Shaping a minibinder against a SpoVG family protein

The binder covers a mixed surface on its target, a SpoVG family protein from Ezakiella: strands bearing nonpolar and acidic side chains, the loops beside them, and the positively charged start of a helix. The binder itself is a helical minibinder of 92 residues. All structures and outcomes described here are computed predictions, not measurements.

Target sequence: MEITSVNVRLMENTGKLKAVCKVVMDDELAIHELKIIEGIHGLFIAMPSRQVKDEYFDIVHPVTNTMRKKMEEAIFKAYEAELARVD

Starting binder: GAAVVLRFKSMMDGLARRLLDKYYDDPEKSRPVRNFVNFYPHDVLTVSPEEVARRLSGGNRDAFFAKIASLFGDEKVLLAEFEREKNKFLAQ

Predicted structure:
């Protein structure tokens, strides 16, 4: 399964949420609301989630570590490209 | 103070990344790891330093660490990893 498109919307504030993203898989499946968050040891990708009471559950997620890392690489690359475009 | 909050956030960030790397493909540990990883950005990383400090204060701290531990359910390996990090944090 391949990531065929990543769209990045940069946040305009100084908070930890840096961007909200959409990915398209195999030109066939769009996943919205992925988030890029500034963590202590670098950028962190949060999957789309739903809050139930005081817990958060991812509603879309990769099921293998290989796919998780492919998504991370594609999203971070698109994030850096978007930063460079608006700079 | 602010140094203690940063140490805590750093411990949680490091734990999240380590658990993802080690256990994301593990069928029995994947869900508890994702529960913790979903908790961290929403309830630790993006929360104000003042609120984190309040949760870490002596009267609140046991309940806060118990809440974090509950994210792992009864997964003994993950609970042991968290307990080790918690104990290292408290010893500093």
């Amino acid at each position: 399964m391949e990531i065929t498109s990543v769209n990045v919307r940069l946040m305009e504030n100084t908070g930890k949420l840096k961007a909200v993203c959409k990915v398209v898989m195999d030109d066939e499946l769009a996943i919205h609301e992925l988030k890029i968050i500034e963590g202590i040891h670098g950028l962190f990708i949060a999957m789309p989630s739903r809050q139930v009471k005081d817990e958060y559950f991812d509603i879309v997620h990769p099921v293998t570590n290989t796919m998780r890392k492919k998504m991370e690489e594609a999203i971070f690359k698109a994030y850096e490209a978007e930063l460079a475009r608006v700079d | 103070g602010a140094a203690v909050v940063l140490r805590f956030k750093s411990m949680m960030d490091g734990l999240a990344r380590r658990l993802l790397d080690k256990y994301y493909d593990d069928p029995e540990k994947s869900r508890p790891v994702r529960n913790f990883v979903n908790f961290y950005p929403h309830d630790v990383l993006t929360v104000s330093p003042e609120e984190v400090a309040r949760r870490l204060s002596g009267g609140n701290r046991d309940a806060f660490f118990a809440k974090i531990a509950s994210l792992f359910g009864d997964e003994k390996v993950l609970l042991a990893e968290f307990e080790r990090e918690k104990n290292k944090f408290l010893a500093q």

Below, target residues are always marked as such, and all others belong to the binder. At the start, binder helix 1 runs along the target's I40 and H41, and the following loop lies against target P62 to N65. Helix 2 crosses the target strands at F44, Y56 and D58, while helix 4 reaches target D54 and E55. Each mutant is made from the running best and compared with it, and edits are carried forward only where stated.

The first mutant combines L6→M, G14→E and L20→P in helix 1. L6 and G14 graze target I40 and H41 respectively, and L20 rests on target R68. The combination is predicted to be severely damaging. It cannot be placed reliably on the target. A proline breaking the helix is a plausible cause, though the edits are not separated.

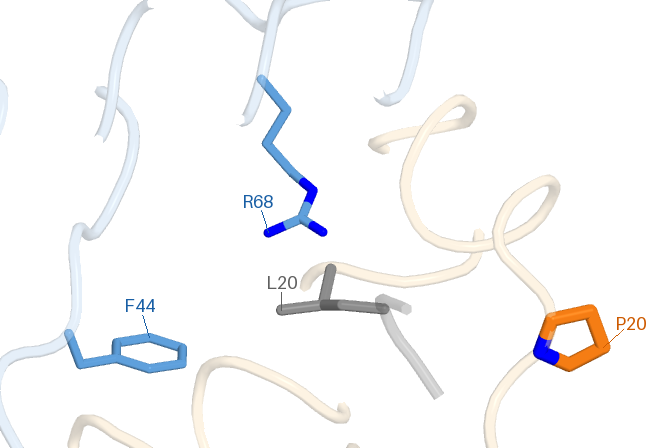
L20→P near target F44 and R68, with the mutant laid onto the earlier design's pose, the old side chain gray, the new one orange and target residues blue. Throughout, dashed lines are the polar contacts of just the one model drawn; the text counts only contacts that most of the models share.

P41→F replaces a helix 2 proline that lies against target F44. The result is a large predicted gain, and this mutant becomes the running best. F41 reaches target I37 and A46 as well as F44, probably filling a nonpolar patch that proline only partly covers. Removing proline may also steady the helix. D13 and R17 now touch target F44 too, although some contacts go, including the salt bridge from R31 to target D58.

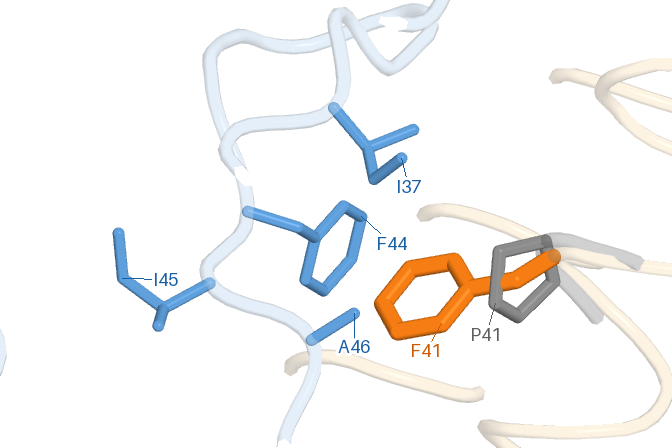
P41→F among target I37, F44, I45 and A46.

Next come R17→Y, L20→Q and K67→E. In helix 1, R17 lies across target H41, G42 and F44 and hydrogen bonds to the backbone of that glycine, while L20 now only brushes the target. K67, in helix 4, pairs with target E55. This mutant underperforms badly in silico. Y17 retains some packing and bonds to the backbone of target L43, Q20 stays marginal, and E67 has no lasting contact. Repulsion from the acidic target residues may contribute, but any of the edits could share the blame.

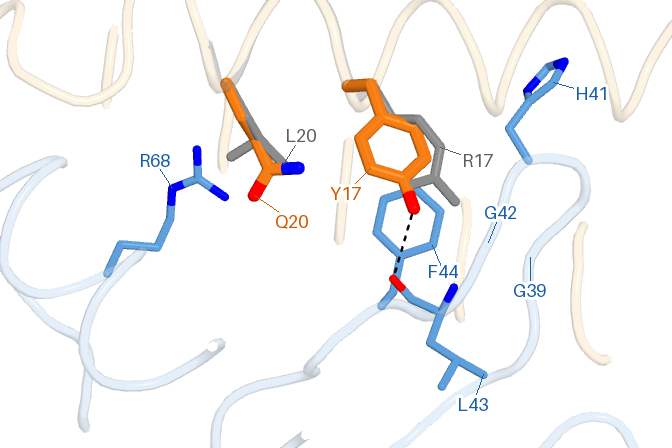
R17→Y and L20→Q with target H41, G42, L43, F44 and R68.

R17→W changes only the arginine spanning target H41, G42 and F44. It is predicted to be deleterious. Tryptophan packs against target G42, L43 and F44, but gives up the backbone hydrogen bond and the contact with target H41. A broad ring seems a poor substitute for a flexible, charged donor beside this loop.

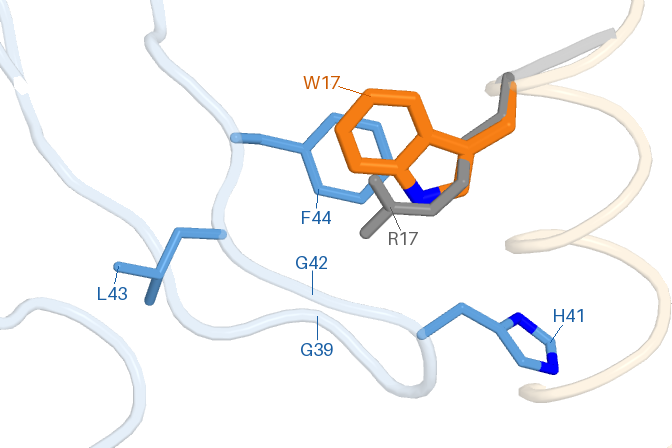
R17→W beside target H41, G42, L43 and F44.

D21→Y, D25→Y and R34→F exchange charges for rings. D21 in helix 1 forms salt bridges with target R68 and K69, the loop residue D25 meets target T64 and bonds to the backbone of target N65, and R34 in helix 2 pairs with target D58. A large predicted loss follows. Y21, Y25 and F34 still touch target R68, T64 and D58 respectively, but the salt bridges and hydrogen bond are gone. Packing alone apparently does not satisfy this polar area.

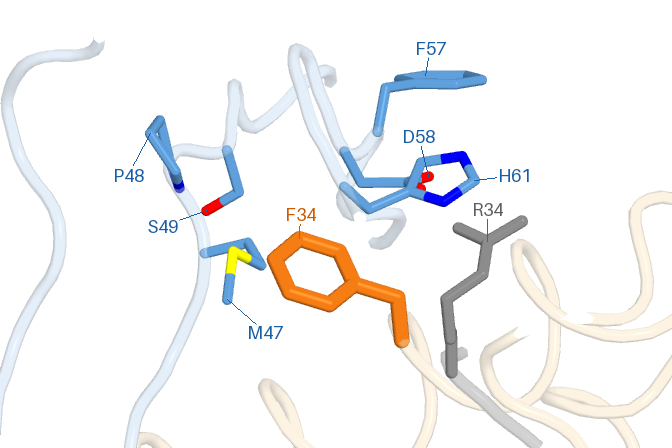
R34→F near target S49, F57, D58 and H61.

H42→R alters a helix 2 residue that leans on target Y56. The edit is predicted to be neutral and is not kept. Arginine preserves that packing and adds a hydrogen bond to target S49, whose value may be offset by the cost of ordering a long side chain.

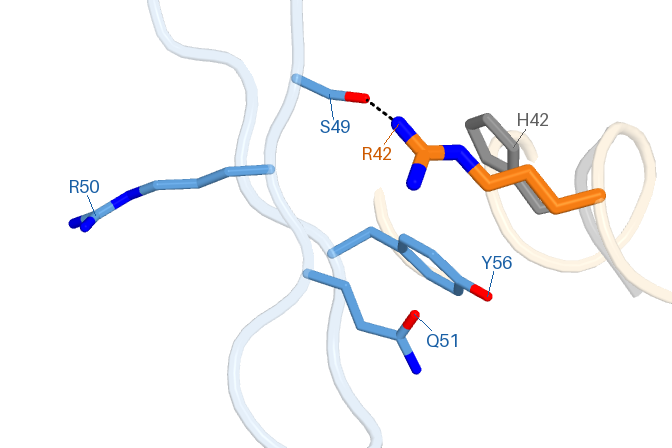
H42→R with target S49, R50, Q51 and Y56.

L20→Q, now alone, replaces a leucine in light contact with target F44, N65 and R68. It is predicted to be damaging. Glutamine actually packs against target R68, so its own contacts do not explain the result. Elsewhere, N35 parts from target F57 and L45 from target K16.

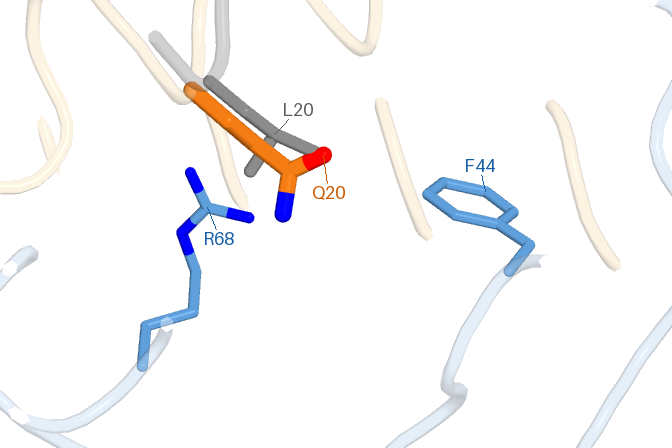
L20→Q near target F44 and R68.

Another mutant joins R17→E and L20→F with N35→Q in helix 2. R17 holds the target loop at G42, L20 skims target R68, and N35 touches target F57. In silico, it underperforms by a wide margin. F20 settles on target R68 and Q35 adds a hydrogen bond to target E55, but E17 loses hold of the target. Glutamate cannot donate a hydrogen bond to a backbone carbonyl, which may be part of the cause.

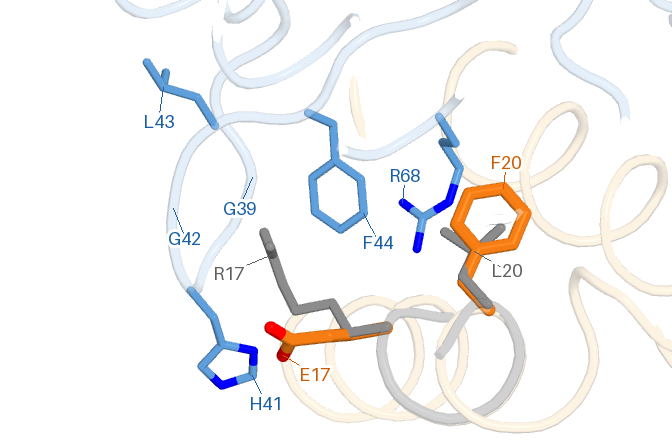
R17→E and L20→F with target H41, G42, F44 and R68.

R17→A trims the side chain lying over target H41, G42 and F44 to a methyl group. This brings a predicted loss. Alanine makes no stable contact, and Y40 also leaves target F44. Since both a small residue and a bulky one fall short, arginine's combination of reach and hydrogen bonding probably matters.

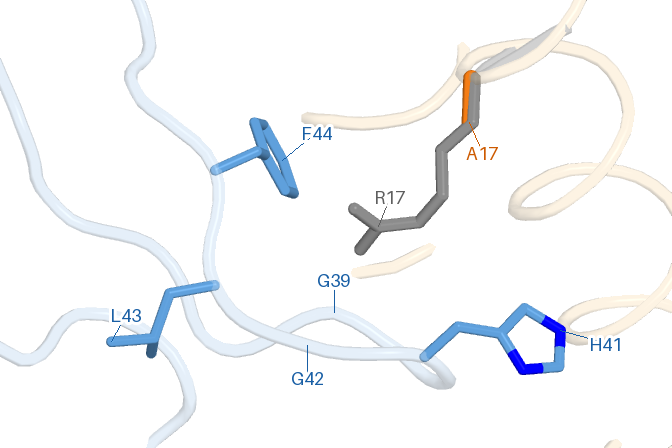
R17→A beside target H41, G42 and F44.

S10→D, H42→N and T46→L arrive together. S10 in helix 1 hydrogen bonds to target H41, while H42 and T46 in helix 2 touch target Y56 and K16 respectively. The set is predicted to be advantageous, and all three edits join F41 in the running best. D10 still bonds to target H41, though the backbone bond is lost, and N42 stays on target Y56. L46 reaches target L17 as well as K16, while L45 releases target K16 and I40. The new leucine's nonpolar reach could explain the gain, but no edit is isolated here.

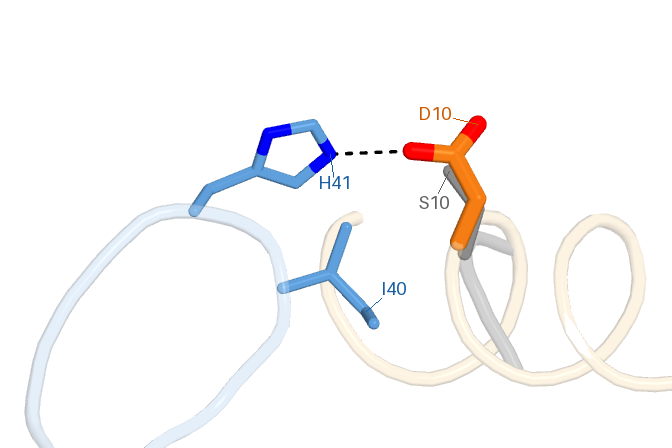
S10→D with target I40 and H41.

N38→W enlarges a helix 2 residue that touches target Y56 and hydrogen bonds to target D58. The mutant underperforms in silico. Tryptophan spreads over target A46, M47, S49 and Y56, but the hydrogen bond disappears, as does the salt bridge from K67 to target D54. The wider coverage seems not to repay those polar losses.

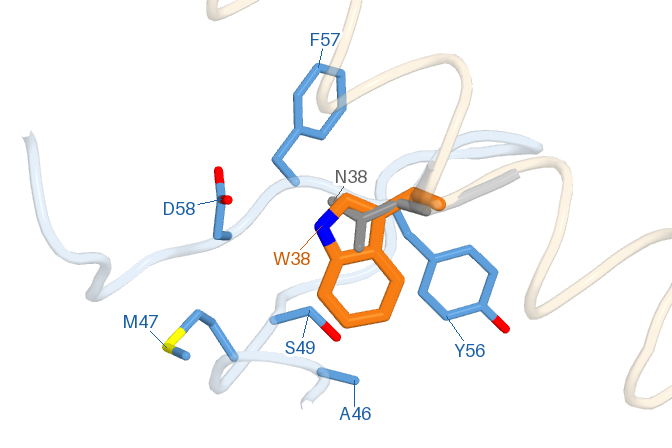
N38→W among target A46, M47, S49, Y56 and D58.

G14→M adds a side chain where helix 1 only just meets target H41. It is predicted to be tolerated, leaving the running best unchanged. Methionine hardly reaches the target either, which probably explains the lack of effect.

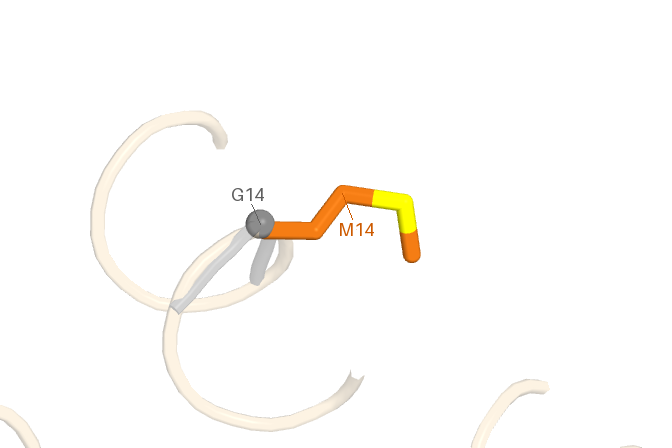
G14→M, with no target residue close enough to be drawn.

D10→L, R31→I and R34→Y remove charges from helices 1 and 2. D10 bonds to target H41, R31 grazes target F57, and R34 pairs with target D58 while resting on target H61. Together they are predicted to be strongly deleterious. No dependable bound arrangement emerges, so the new contacts are unknown. As in the earlier mutant with F34, removing the positive partner of target D58 is one suspect.

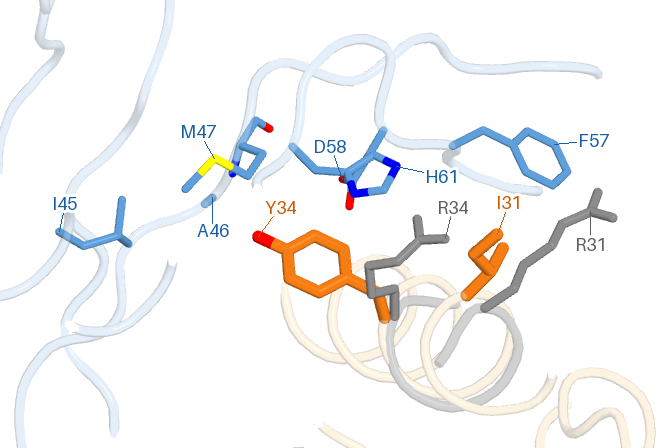
R34→Y and R31→I, laid onto the earlier design's pose, near target F57, D58 and H61.

L6→F puts a ring early in helix 1, where leucine lightly touches target I40. The predicted effect is neutral, and leucine stays. Phenylalanine packs more fully on target I40, but this peripheral contact appears to add little.

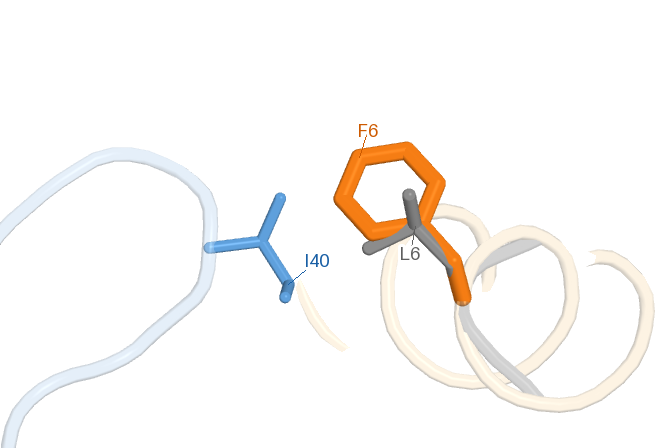
L6→F beside target I40.

D10→S restores the starting residue in place of the aspartate bonded to target H41. There is no clear predicted gain or loss, so D10 remains. Serine also bonds to that histidine, suggesting that the earlier gain owes more to N42, L46 or both.

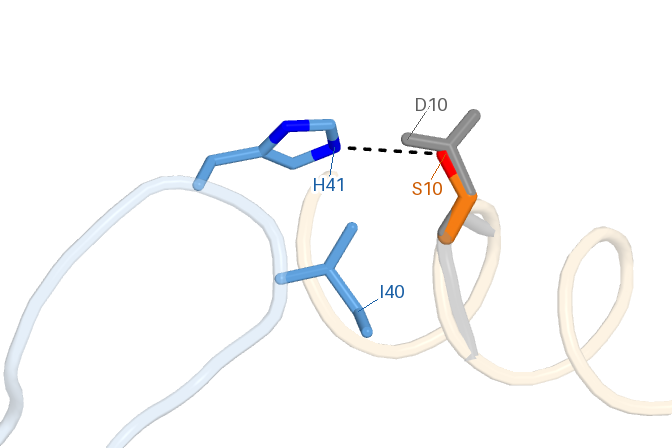
D10→S with target I40 and H41.

Y24→G removes a loop side chain that lies along target P62, V63, T64, N65 and R68 and hydrogen bonds to the backbone of that proline. The edit is predicted to be damaging. Glycine merely brushes target V63 and N65, and D25 loses its bond to the backbone of target N65. The tyrosine likely anchors this binder loop.

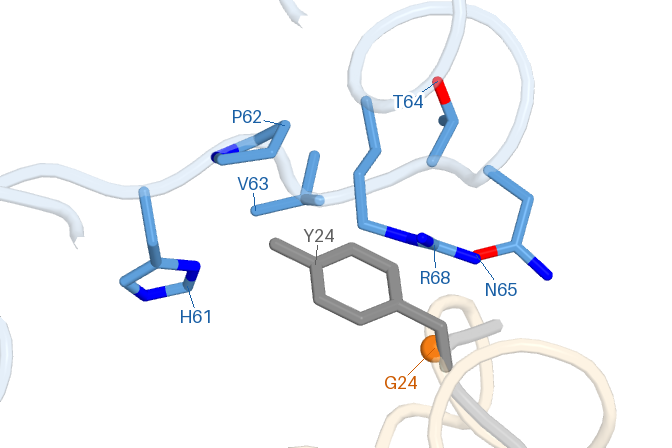
Y24→G against target P62, V63, T64, N65 and R68.

D10→N swaps the acid that bonds to target H41 for an amide. It is predicted to be neutral and is not carried forward. Asparagine keeps the hydrogen bond, so a small polar side chain seems sufficient, with or without charge.

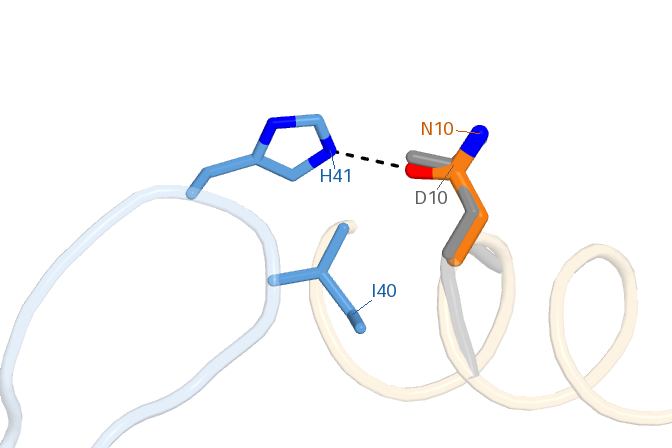
D10→N with target I40 and H41.

D13→I and L20→V in helix 1 accompany N42→E in helix 2. D13 bonds to the backbone of target I40 and H41 and touches target F44, L20 rests on target R68, and N42 meets target Y56. The predicted loss is large, and the binder's position becomes uncertain. Isoleucine's side chain cannot make the aspartate's hydrogen bonds, a possible cause that these combined edits cannot confirm.

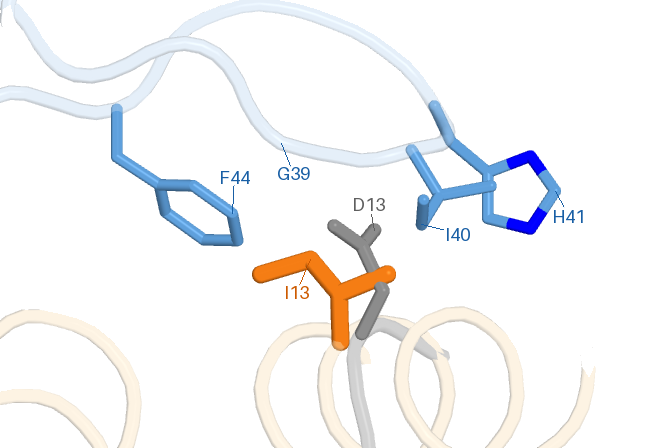
D13→I, laid onto the earlier design's pose, near target G39, I40, H41 and F44.

The best design overall carries S10→D, P41→F, H42→N and T46→L. It far outperforms the start in silico, and its interface is predicted with confidence.

Final binder: GAAVVLRFKDMMDGLARRLLDKYYDDPEKSRPVRNFVNFYFNDVLLVSPEEVARRLSGGNRDAFFAKIASLFGDEKVLLAEFEREKNKFLAQ

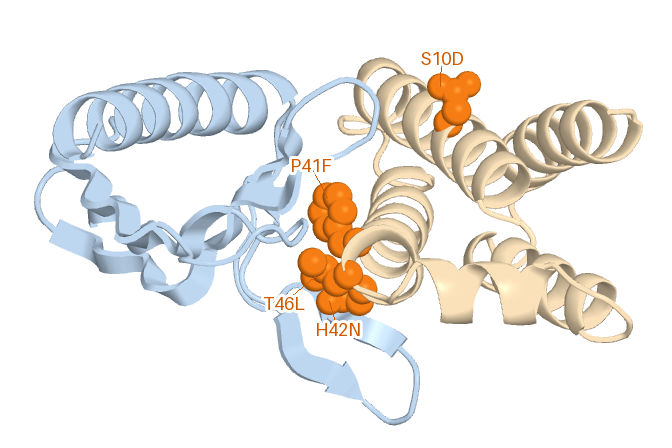
The final complex, with the target pale blue, the binder pale orange and the side chains that differ from the start as orange spheres.

Against this target, the predictions most clearly favor a large nonpolar side chain, here phenylalanine, at binder position 41, covering target I37, F44 and A46. Around it, they favor arginine at 17 against the target loop at G42, leucine at 20, tyrosine at 24 along target P62 to N65, and asparagine at 38 beside target D58. Support for acids at 13, 21 and 25, arginine at 34, lysine at 67, and the pairing of N42 with L46 is less direct, because it comes from combined edits. Position 10 accepts several small polar partners for target H41, while extra bulk at 6 or 14 brings no predicted benefit. The predictions argue against trading hydrogen bonds and salt bridges for aromatic bulk, stripping the side chains at 17 or 24, and probably placing proline within an interface helix.